Designing a minibinder against a BON domain-containing protein

The starting design is an 88-residue helical minibinder. Its first two helices lie against a largely helical face of the target, a BON domain-containing protein from Actinomycetota. All structures and binding effects here are predicted by computation, not measured in a laboratory.

Target: MTNMHCGPRHYRIRVRGHLGPTIRSAFPALTACAVDGDTVLTGELTDQAALYGVLATFESLGLELVEVRRFDEREPPAE

Starting design: QNASEERRRAKLRAFYEVLAQLLRRGLEVMNDPSRSKAERRRIADDIDRFVRRIAKHVRKLPNDESREARMIRRLILIILELLPAMRA

The predicted pose of the binder on its target:
């Protein structure tokens, strides 16, 4: 088991509804997919501060957060 | 200990990054002759809405002298000044 600070983590963030291309382009580190009428954004964020910043911005933009999960396992990065 | 200050700086950094990407998007739209006027207007209206939401939160900040807060306010003004050109 590696320690708690092992670098970037993959996150899966689900927001209610559709995100158009304009707002998706504002989060280039995240890839968006449509799932059951919602949008699921996945990608690497450098640390917990970066995650907090993204989530705080989503709230400020009026996006409803449905779920936030860490997607990675404890494995080291592929490289 | 300074968890509140760390959260504030993280939020401001994220605001700056989103605003920078919205500006980049607006400039791309202005310089793309293949886009219709209606499409440019829709994109500009989206940018307008998102920037206004961020600006509302930034206005509630205390009279903050941090570099990030100053950069964010400047970026908001630049984007707002570009909106008419995006819609033309």
């Amino acid at each position: 088991m590696t320690n708690m600070h092992c670098g970037p983590r993959h996150y899966r963030i689900r927001v209610r509804g559709h995100l158009g291309p304009t707002i998706r382009s504002a989060f280039p580190a995240l890839t968006a997919c449509a799932v059951d009428g919602d949008t699921v954004l996945t990608g690497e964020l450098t640390d917990q501060a970066a995650l907090y910043g993204v989530l705080a911005t989503f709230e400020s933009l009026g996006l409803e957060l449905v779920e936030v999960r860490r997607f990675d396992e404890r494995e080291p990065p592929a490289e | 200990q300074n968890a509140s200050e760390e959260r504030r700086r993280a939020k401001l950094r994220a605001f700056y990054e989103v605003l920078a990407q919205l500006l980049r998007r607006g400039l791309e739209v202005m310089n793309d002759p293949s886009r219709s006027k209606a499409e440019r207007r829709r994109i500009a209206d989206d940018i307008d809405r998102f920037v206004r939401r961020i600006a509302k939160h930034v206005r509630k900040l205390p009279n903050d002298e941090s570099r990030e807060a100053r950069m964010i306010r400047r970026l908001i003004l630049i984007i707002l000044e570009l909106l008419p050109a995006m819609r033309a």

Along the binder's first helix, R7 rests on the target's Y52, A10 on A49, K11 on A56 and A14 on G53. Further on, binder F15 meets target T57 and S60, V18 meets F27 and T57, Q21 meets A26 and P28, and L22 meets A26. From the second helix, binder D46 touches target T22, F50 lies against T22, I23 and L61, and H57 against S60. Binder R53 and I54 both contact target L61, and R53 also hydrogen-bonds to its backbone.

Every replacement is made in the binder. Each mutant is built from and compared with the incumbent, the best design so far.

1. Does F50M strengthen binding to the target? Yes, it is predicted to. The methionine, on the second helix, touches the same target residues as the phenylalanine: T22, I23 and L61. The contacts alone do not explain the gain, though a flexible hydrophobic chain may fit this mostly nonpolar patch better than a rigid ring. The mutant becomes the incumbent.

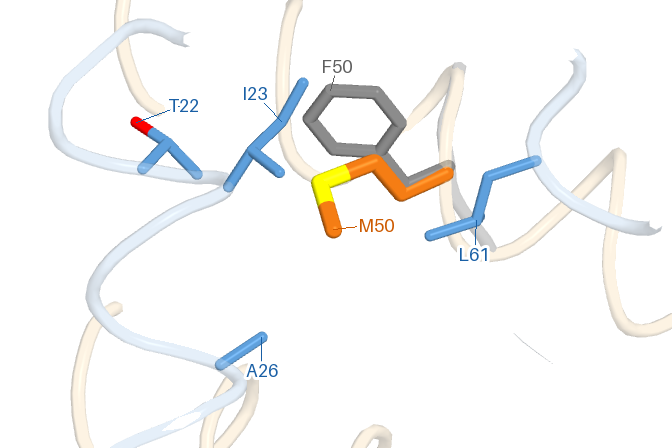
F50M beside target T22, I23, A26 and L61, with the old side chain in gray, the new one in orange and target residues in blue. The close-ups each come from a single predicted structure, whose polar contacts are dashed; the text follows the consensus of the predictions, so the two can differ.

2. Up, down or flat: how does K11A affect binding? Down, and far down, in the prediction. In the incumbent, this first-helix lysine lies against target Y52 and A56, whereas the alanine mutant cannot be placed on the target with confidence. Lysine's long hydrocarbon stem probably covers surface that a methyl group cannot reach. K11 stays.

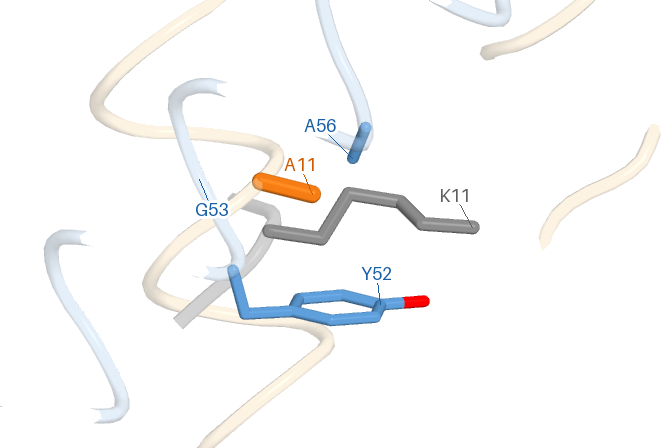
K11A with target Y52, G53 and A56.

3. Does I47R push affinity up or down? Predicted affinity falls sharply. Binder I47, on the second helix, only grazes target T22, yet with arginine no reliable binding arrangement emerges. So slight a contact hardly explains the loss; a long, charged side chain may crowd the interface or disturb the binder's own packing. The replacement is dropped.

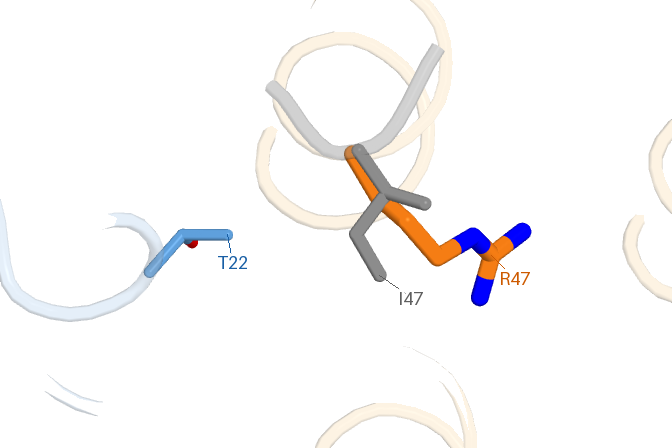
I47R near target T22, with the mutant laid onto the earlier design's pose.

4. Does the H57L mutant bind more tightly or more loosely than the incumbent? Much more loosely, by prediction. The second-helix histidine rests on target S60, and with leucine the model no longer settles on a trustworthy complex. A purely hydrocarbon side chain may be a poor neighbour for the serine's hydroxyl. H57 is retained.

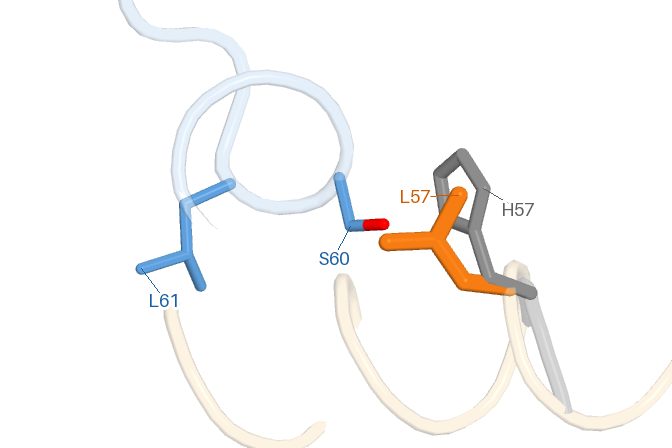
H57L near target S60 and L61, with the mutant laid onto the earlier design's pose.

5. Does K11W strengthen binding? No, predicted binding gets far weaker. The lysine's contacts with target Y52 and A56 give way to an uncertain placement of the whole binder. Since both small alanine and bulky tryptophan fare badly, the site seems to suit a long, slender side chain, and the positive charge may matter too. Lysine again stays.

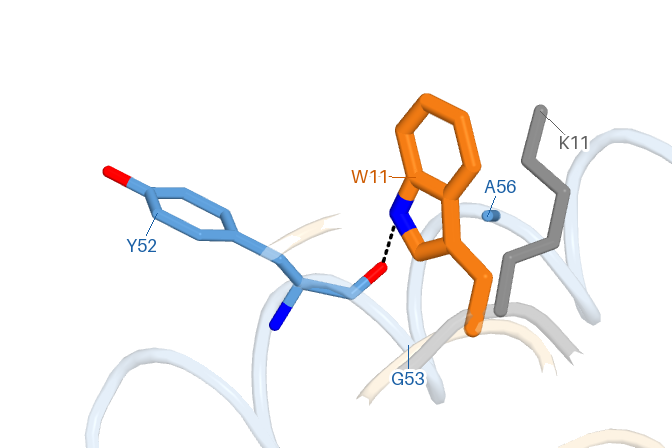
K11W with target Y52, G53 and A56.

6. Up, down or flat: what do R25H and I43V together do to binding? The prediction goes up. On the first helix, arginine only brushes target P21 and S25, whereas histidine settles against T22 and S25. On the second, valine skims target T22 much as isoleucine does. The compact ring's closer fit is a plausible cause, but neither replacement is tested alone, so the credit belongs to the pair. Both are carried forward.

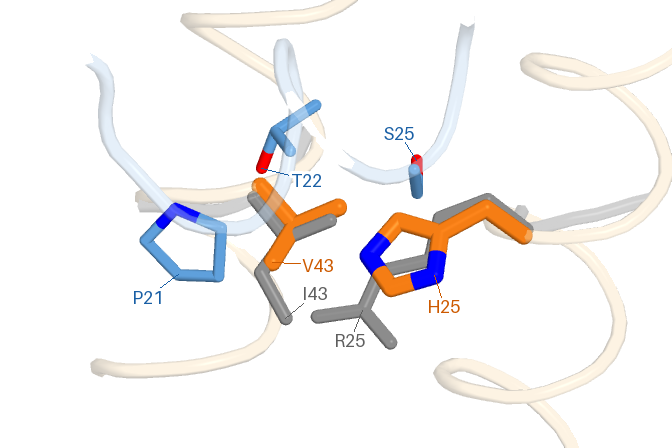
R25H and I43V with target P21, T22 and S25.

7. Which way does F15Y move affinity? Up, as computed. Tyrosine keeps this first-helix ring against target T57 and S60, and adds a hydrogen bond to S60. The likely lesson is that a ring lying beside polar side chains can profit from a hydroxyl, gaining a partner without giving up its packing. This mutant is the new incumbent.

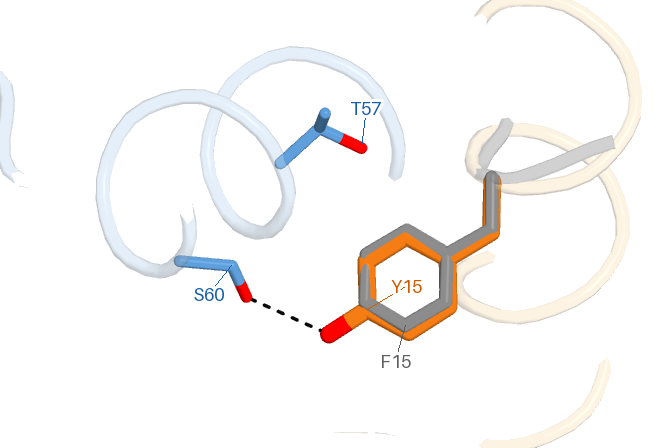
F15Y with target T57 and S60.

8. Is binding tighter or looser with H25Y? It is predicted to be tighter. Tyrosine lies on target T22 and S25, just as histidine does, and no new hydrogen bond appears. With the partners unchanged, the reason is an inference: the larger ring may cover these small residues more fully. Y25 is kept.

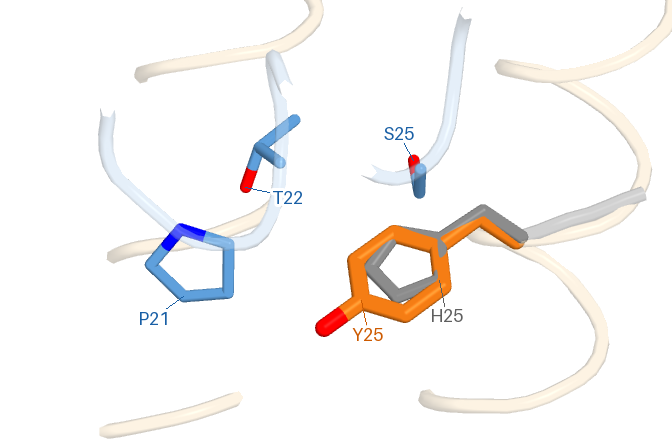
H25Y with target P21, T22 and S25.

9. Do Q21N and R53L together strengthen binding? Yes, the modelled binding is stronger. On the first helix, asparagine keeps glutamine's contacts with target A26 and P28 and adds a hydrogen bond to the backbone of A26. On the second, leucine still touches target L61 but cannot make arginine's bond to its backbone. Binder V18 also loses contact with target T57. A well-placed shorter amide and a leucine-to-leucine contact could each offset these losses, but their shares cannot be separated. Both enter the incumbent.

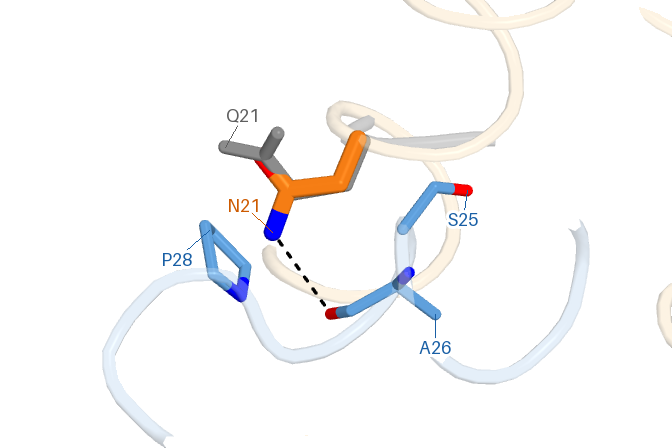
Q21N with target S25, A26 and P28.

10. Up, down or flat: how does P84A affect binding? Flat, according to the prediction. This position is on the binder's third helix, and neither proline nor alanine keeps up any contact with the target. Alanine generally suits a helix better, but no benefit to binding shows here. The incumbent stands.

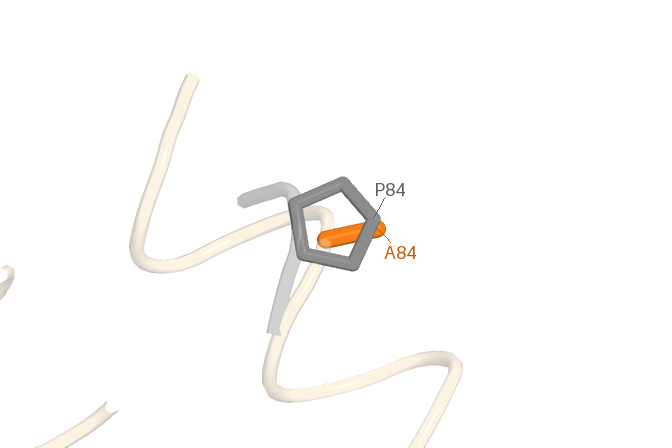
P84A, with no target residue close enough to be drawn.

11. Do M50Q and L53R push affinity up or down? Steeply down, as modelled. Glutamine touches target I23 and L61, as methionine does in the incumbent, and arginine restores the hydrogen bond to the backbone of L61. Binder V18 regains target T57, and binder L22 picks up target T22, so added contacts need not mean a better design. A polar amide against hydrophobic side chains is a likely cost, especially as earlier incumbents tolerate R53, but the pair does not isolate it. Neither replacement is kept.

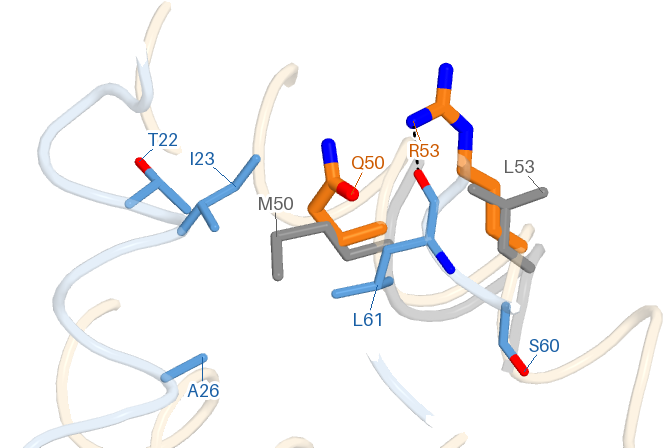
M50Q and L53R with target T22, I23, A26, S60 and L61.

12. Does the V18R mutant bind more tightly or more loosely than the incumbent? Far more loosely, the prediction says. Valine, midway along the first helix, sits against target A26 and F27, while the arginine mutant has no dependable position on the target. This nonpolar spot probably offers neither room for a long side chain nor a partner for its charge. V18 remains.

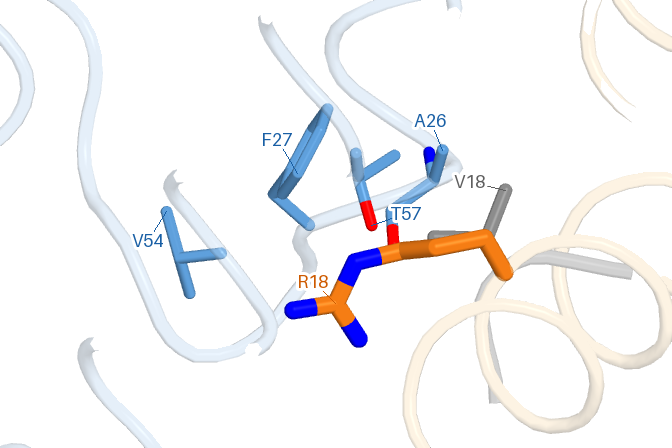
V18R with target A26, F27, V54 and T57.

13. Does L53F strengthen binding? No, computed binding is much weaker. Phenylalanine contacts target L61 just as leucine does, so the contacts do not account for the drop. Leucine and arginine both appear here in incumbents, which suggests that the trouble lies in the broad, rigid ring and that hydrophobicity alone is not enough. L53 stays.

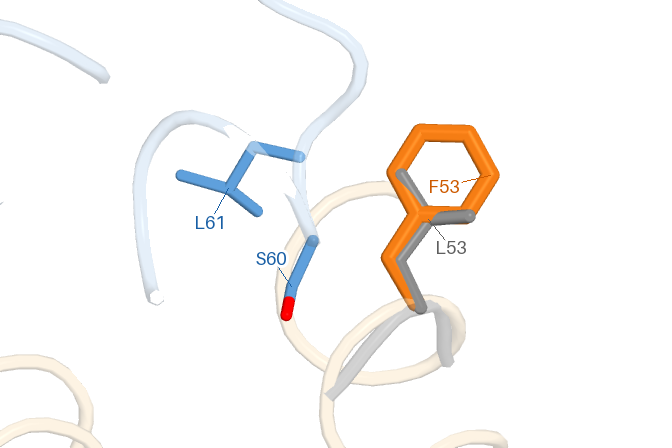
L53F with target S60 and L61.

14. Up, down or flat: what do I47T and H57K together do to binding? The predicted effect is flat. On the second helix, threonine grazes target T22 as isoleucine does, and lysine takes over histidine's contact with target S60. Set beside I47R and H57L, this suggests that position 47 accepts a compact side chain and position 57 a polar one, although opposing effects could be cancelling. The incumbent is unchanged.

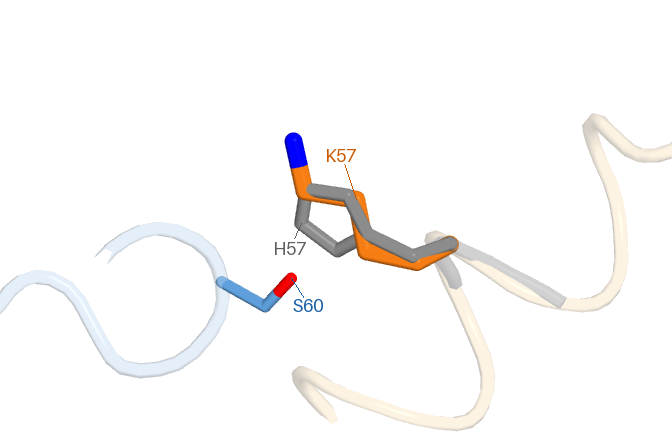
H57K with target S60.

15. Which way does E81D move affinity? Neither way, it seems from the prediction. The replacement shortens an acidic side chain on the third helix while keeping its charge. Neither version has a lasting contact with the target, which fits the lack of effect. E81 is left in place.

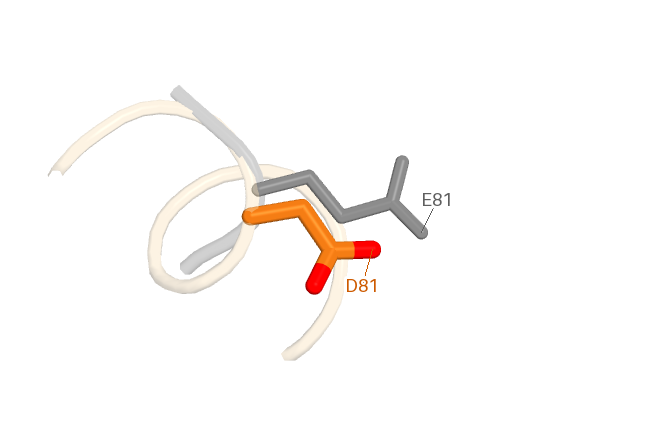
E81D, with no target residue close enough to be drawn.

16. Is binding tighter or looser with D46E? Neither; the mutant is expected to bind about as well. In the incumbent, this second-helix aspartate rests on target T22 and hydrogen-bonds to it, and glutamate does both as well. Binder V18 regains its contact with target T57, to no evident benefit. The threonine seems to be served by a carboxylate at either length. D46 stays.

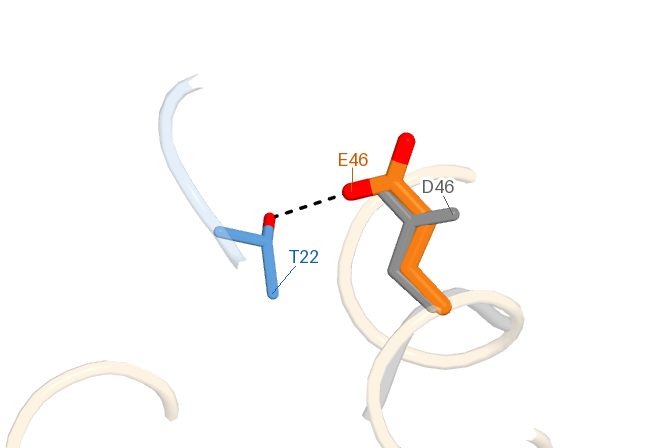
D46E with target T22.

The best design overall is the incumbent formed by the ninth mutant. It differs from the start by F15Y, Q21N, R25Y, I43V, F50M and R53L. Its predicted binding is far better than that of the starting design, and its interface is modelled with confidence.

Final design: QNASEERRRAKLRAYYEVLANLLRYGLEVMNDPSRSKAERRRVADDIDRMVRLIAKHVRKLPNDESREARMIRRLILIILELLPAMRA

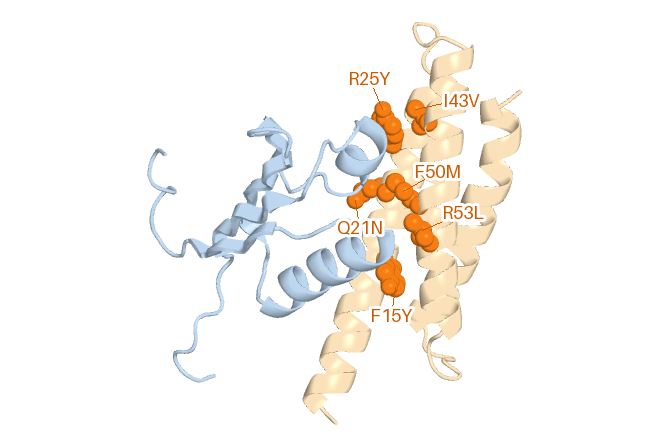
The whole final complex, with the target in pale blue, the binder in pale orange and the side chains that differ from the start as orange spheres.

For this target, the predictions favor a binder that lays two helices across a mostly nonpolar surface and supplies polar partners around it. On the first helix they favor lysine at 11, reaching over target Y52 and A56, and a compact hydrophobic residue such as valine at 18, against target A26 and F27. Tyrosine is favored at 15, where it hydrogen-bonds to target S60, and at 25, where it covers target T22 and S25. Binder R7, A10, A14, L22 and I54 also contribute contacts, but no alternatives to them are tested.

On the second helix, the predictions favor methionine at 50 against target I23 and L61, and accept either acidic residue at 46 beside target T22. They also suggest a polar side chain at 57 by target S60 and a compact one at 47. Leucine at 53, against target L61, is favored in combination with asparagine at 21, which bonds to the backbone of target A26.

The predictions argue against alanine or tryptophan at binder position 11, arginine at 18 or 47, phenylalanine at 53, leucine at 57, and glutamine at 50 paired with arginine at 53. The replacements tried on the third helix, away from the target, leave predicted binding about where it is.